Mutating a minibinder against an ATP-binding cassette domain-containing protein

The target came from an ATP-binding cassette domain-containing protein of Janibacter indicus: MKDAVVRRGRWRLGPVTWCAQPGVTALVGANGAGKSTFLDLASGRLRPRAGKVTSTGRVAHLPQHVDFPFGVTARDCVEFAAAMTSPSGIDLQSAATQALSSVDLVSASGMVARKLSGGQQRRLAVAQIIVDSPPVIVLDEPFAGLDPLQRDALVDWIVGAGTRASVVVAMHDVEVVEQMADQLLVLADGEIAYAGRVDALSLDGGISTVPEAIRSLMQQPKVAS

The starting binder was a helical minibinder of 63 residues: MYEKLSKVFEDAIREHAKDPKKREIAEKHLKEVKEMTEEEFMKYFNQVVSVNPSIKKLLEAKQ

The site centred on a target helix bearing nonpolar F80 and M84 and acidic D76 and E79, beside a loop that included V66 through V72. All structures and binding outcomes here were computer predictions, not measurements. Each variant added one mutation to the baseline, the best design up to that point, and only improvements were carried forward.

The first mutation, Y44F, removed the hydroxyl from a tyrosine in binder helix 3 that lay against target F68 and P69 and hydrogen-bonded to Q128. Swapped into the baseline, it impaired predicted binding. The variant could not be placed reliably on the target. Since the ring remained, the hydroxyl probably mattered.

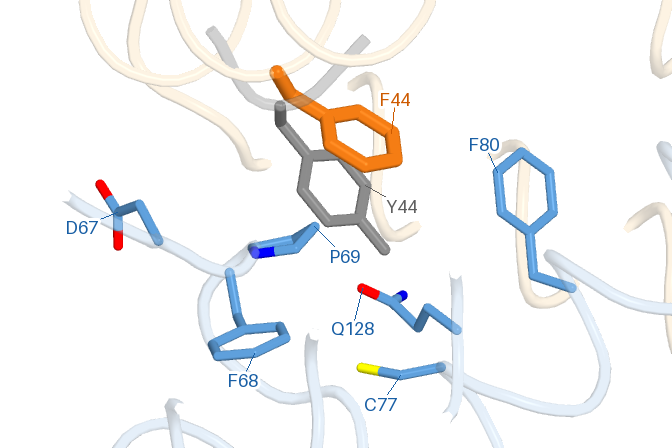
Y44F is laid onto the earlier pose near target F68, P69 and Q128, with the old side chain gray, the new one orange and target residues blue. Dashes in these pictures mark polar contacts in a single prediction; the text follows the consensus of the predictions, so the two can differ.

K22S shortened a lysine in binder helix 2 that hydrogen-bonded to the backbone of target A83 and S86. Its predicted effect was to leave binding about as it was. The serine only grazed target A83 and L92, while binder S50 gained a hydrogen bond to target R45. The lysine's bonds seemed dispensable or replaceable.

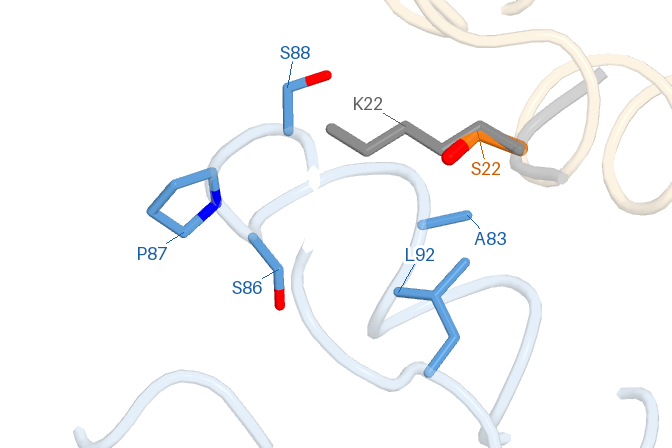
K22S is shown with target A83, S86 and L92.

In binder helix 1, H16W replaced a histidine that touched target M84 and hydrogen-bonded to its backbone. The computed outcome was essentially no change. Tryptophan lay against target F80 and M84, but the hydrogen bond disappeared and binder I13 lost touch with M84, so gains and losses may have cancelled.

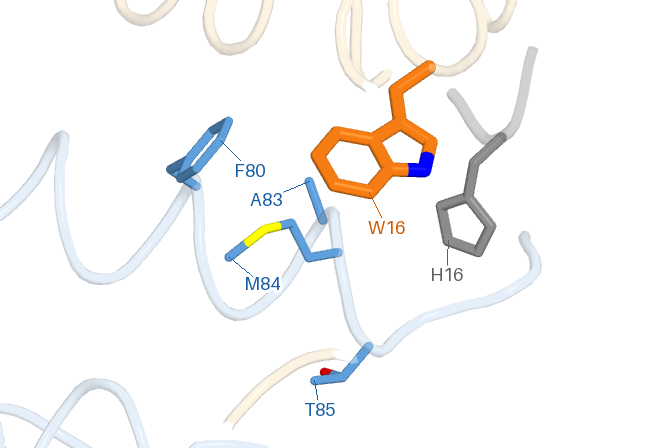
H16W is shown with target F80 and M84.

K28E reversed the charge of a lysine in binder helix 2 that formed a salt bridge with target D76. Predicted binding went down. No dependable pose emerged, but repulsion between the two carboxylates was a likely cause.

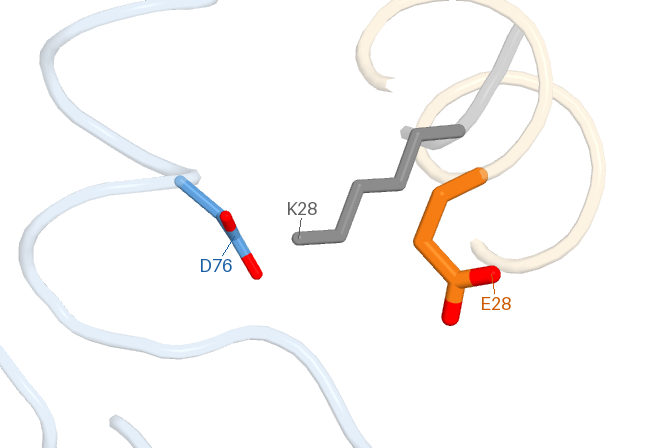
K28E is laid onto the earlier pose beside target D76.

I13E put an acid in binder helix 1, where isoleucine had rested on target F80 and M84. Modelled binding deteriorated against the baseline, and the binder's placement became uncertain. Burying a charge against nonpolar side chains means stripping away its water with little in return, which plausibly explained the loss.

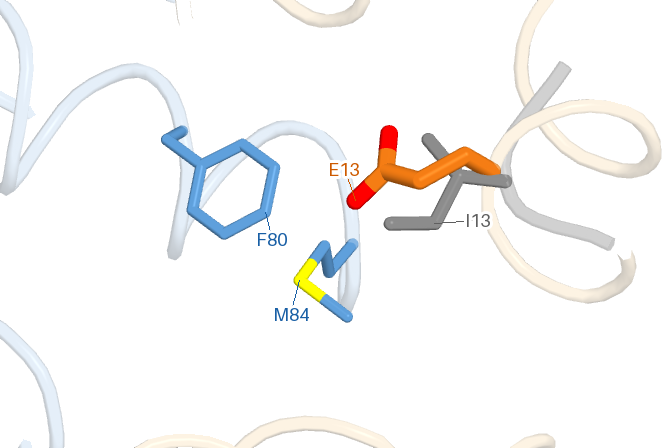
I13E is shown with target F80 and M84.

H29F changed a histidine in binder helix 2 that sat among target V72, C77 and F80. Introduced into the baseline, it greatly boosted predicted binding and was carried forward. Phenylalanine kept those neighbours and also reached target P69 and D76. Its larger, nonpolar ring probably suited this mostly hydrophobic patch better than a polar imidazole. Contacts moved elsewhere too: binder S50 gained hydrogen bonds to target R45 and H61, while binder Q47 lost its bond to target Q128.

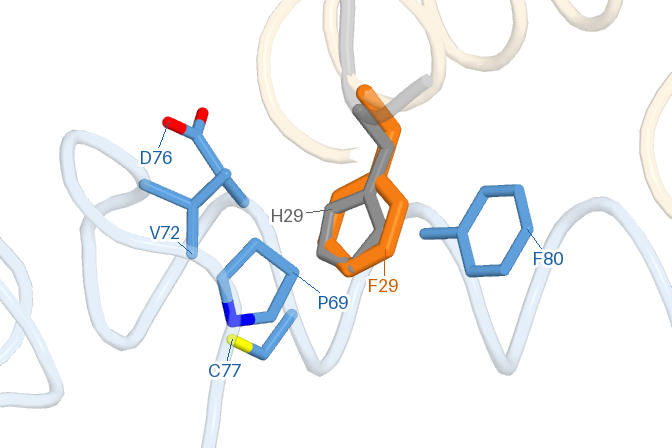
H29F is shown with target P69, V72, D76, C77 and F80.

On the new baseline, P53K replaced a proline in binder helix 4 that nestled against target R58, V59, A60, D132 and P134. Its effect was to weaken predicted binding sharply. The lysine found no lasting partner, the binder shifted, and binder I13 came away from target F80 and M84. A compact, rigid ring apparently fitted where a long, charged chain could not.

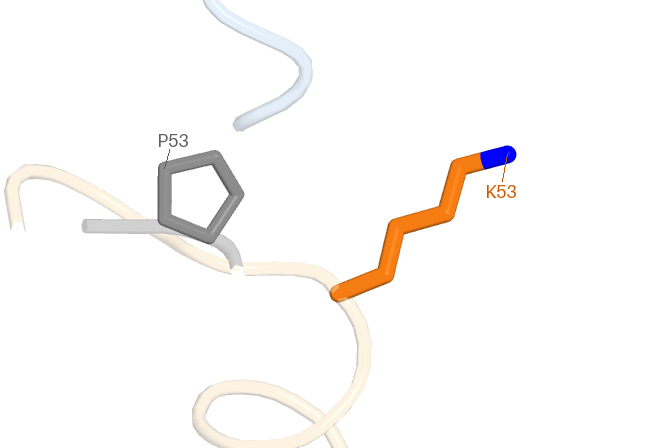
P53K is shown with the old binder laid onto the new pose and no target residue near enough to draw.

I55V trimmed a carbon from an isoleucine in binder helix 4 that touched target M84. The outcome was a decline in predicted binding. Valine still reached M84, but binder V51 lost contact with target I129, suggesting that the smaller side chain loosened nearby packing.

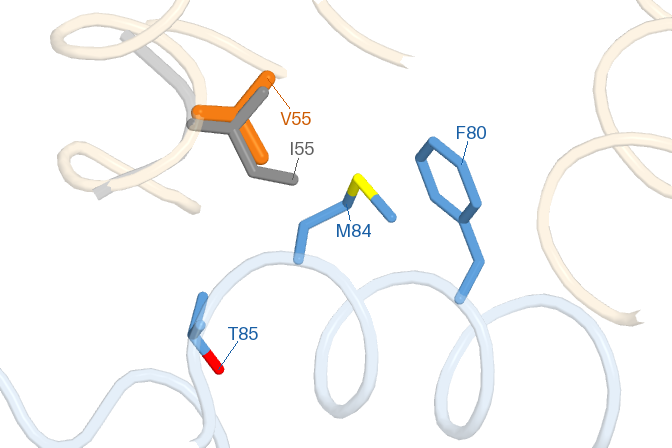
I55V is shown with target F80, M84 and T85.

Y44K replaced the binder's helix 3 tyrosine, which in this baseline lay against target P69. Computed binding fell steeply, and no trustworthy pose was found. Together with Y44F, this suggested that both the ring and its hydroxyl were useful, although the two variants had different baselines.

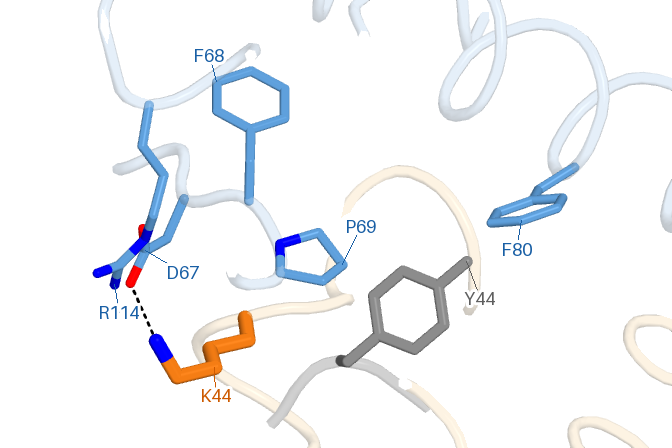
Y44K is shown with target D67, F68, P69, F80 and R114.

F9I exchanged a ring in binder helix 1, in contact with target F80, for a branched chain. Predicted binding deteriorated greatly against the baseline. Isoleucine made no stable target contact, the pose moved, and binder I13 and I25 also lost F80. The phenylalanine may have organised the nonpolar cluster around that target residue.

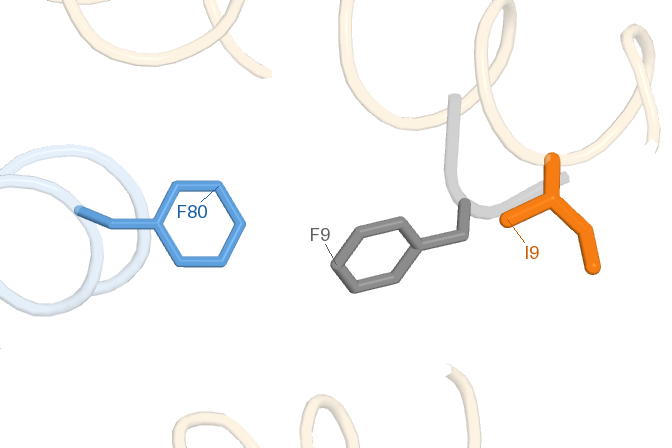
F9I is shown with target F80.

Q47F altered a glutamine in binder helix 3 that touched target V66 and D67 and hydrogen-bonded to the D67 backbone. Placed in the baseline, it boosted predicted binding and was kept alongside H29F. The ring retained V66 and D67 and added target P63, F68, A125 and Q128. Nearby, binder Y44 regained target F68 and bonded to target D67 through its own backbone. Broader packing between the target's loop and helix probably outweighed the lost amide.

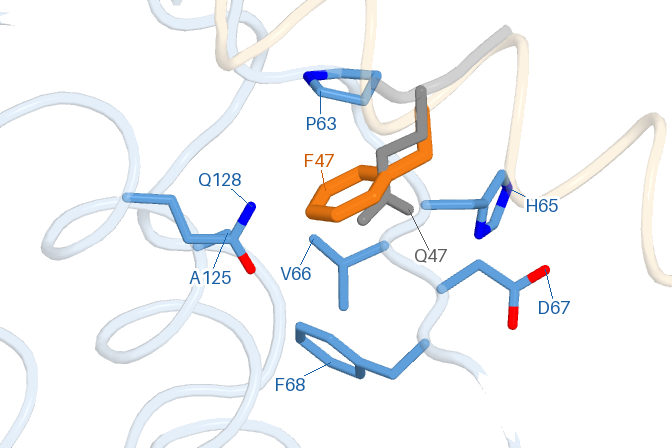
Q47F is shown with target P63, V66, D67, F68, A125 and Q128.

L58W enlarged a leucine in binder helix 4 that leaned on target M84. What it did to modelled binding was weaken it severely. Tryptophan still touched M84, while binder I55 lost target F80. Crowding was possible, but these modest changes did not explain so large a drop.

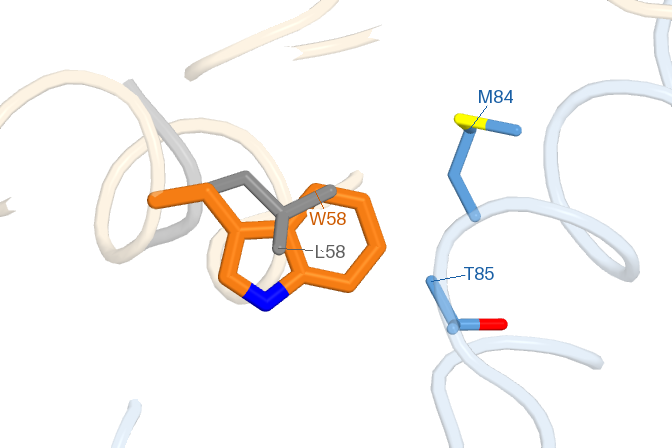
L58W is shown with target M84 and T85.

In binder helix 2, K21S shortened a lysine that merely brushed target L92. The predicted outcome was no appreciable change. Serine likewise only skimmed target G89, I90 and L92, consistent with a rim position that contributed little.

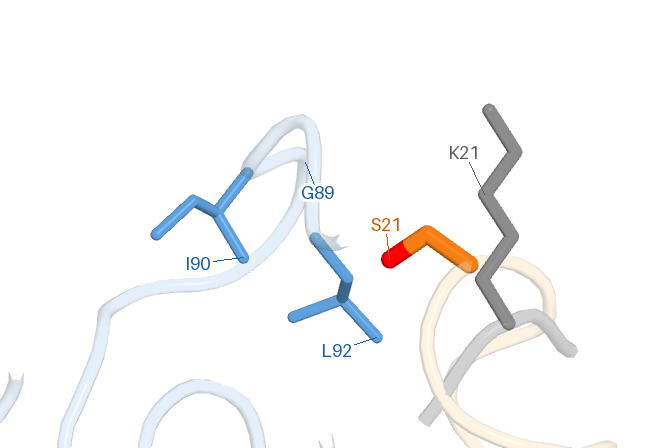
K21S is shown with target G89, I90 and L92.

K28R substituted arginine for the binder lysine that lay against target D76 and formed a salt bridge with it. Predicted binding stayed about level. Arginine bridged to both target D76 and E79, while binder I25 lost contact with D76. Read with K28E, this suggested that the sign of the charge mattered more than the group carrying it.

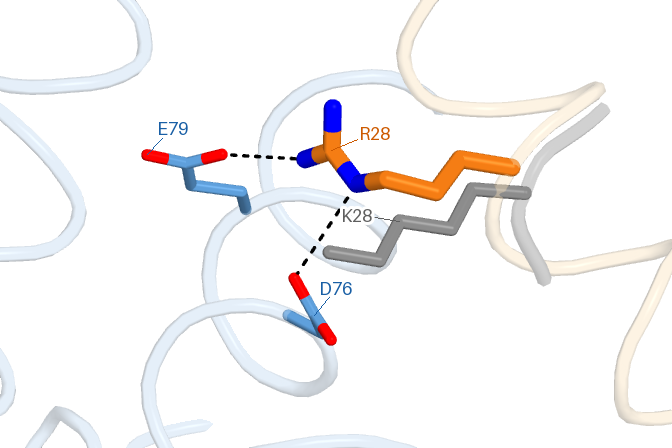
K28R is shown with target D76 and E79.

K62R changed a lysine near the binder's C terminus that had no persistent target contact. Computed binding held steady against the baseline. Arginine found no partner either, so the position probably lay outside the interface.

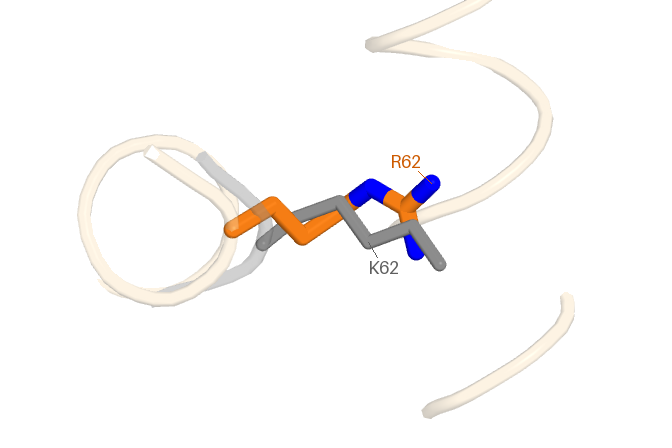
K62R is shown with no target residue near enough to draw.

K57E reversed a charge in binder helix 4, at a lysine with no regular partner on the target. Swapped in, it did not noticeably alter predicted binding. Glutamate touched target R58 but formed no salt bridge, so bringing these opposite charges together apparently added little.

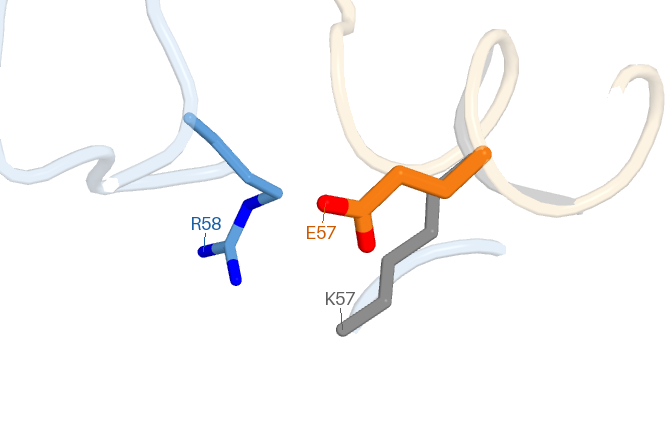
K57E is shown with target R58.

L58D put a small acid in place of the binder leucine beside target M84. Its effect was to leave modelled binding much as it was. Aspartate held no target contact, while binder D19 gained hydrogen bonds to target S88 and G89, perhaps compensating. Given L58W, this position seemed to tolerate losing its contact better than gaining bulk.

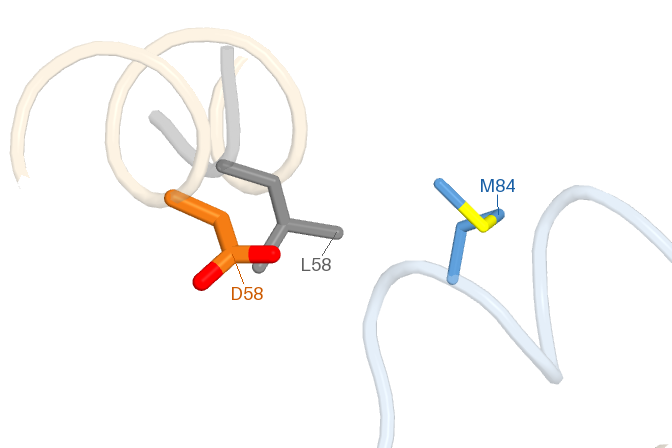
L58D is shown with target M84.

D19Y replaced an aspartate in the loop between binder helices 1 and 2 that lightly touched target S88 and G89. The computed outcome was a decline in binding. Tyrosine made no sustained target contact. Aspartate may have helped shape the loop, but the contacts alone did not settle the cause.

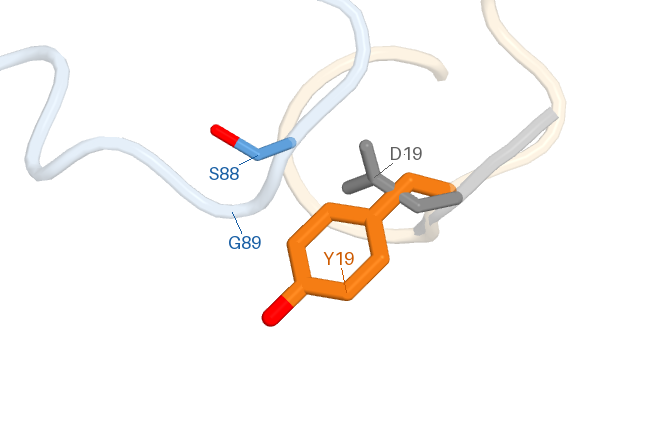
D19Y is shown with target S88 and G89.

The best design overall carried H29F and Q47F, had a confidently modelled interface, and was predicted to bind far better than the start: MYEKLSKVFEDAIREHAKDPKKREIAEKFLKEVKEMTEEEFMKYFNFVVSVNPSIKKLLEAKQ

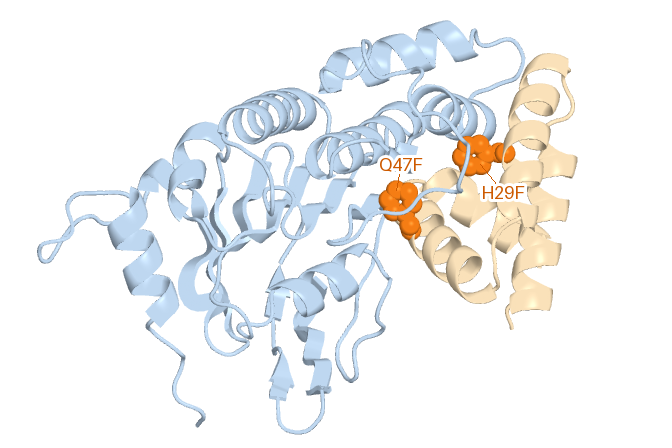
The final complex is shown with the target pale blue, the binder pale orange, and the H29F and Q47F side chains as orange spheres.

For this target, the predictions favored phenylalanine at binder position 29, facing target P69, V72, C77 and F80, and at position 47, facing target V66, F68, A125 and Q128. They also favored keeping binder F9, I13 and I55 as nonpolar partners for the target's F80 and M84 patch, tyrosine at binder 44 beside target P69, and proline at binder 53 against target V59, A60 and P134. Opposite target D76, either lysine or arginine served at binder 28.

The predictions disfavored acids at binder positions 13 and 28, lysine at 44 and 53, removal of the hydroxyl at 44, the smaller side chains tried at 9 and 55, and the bulky aromatics tried at 19 and 58. Binder positions 16, 21, 22, 57 and 62 tolerated their mutations without benefit. The predicted gains came from replacing polar side chains already in the interface with nonpolar rings that reached more of the target's surface.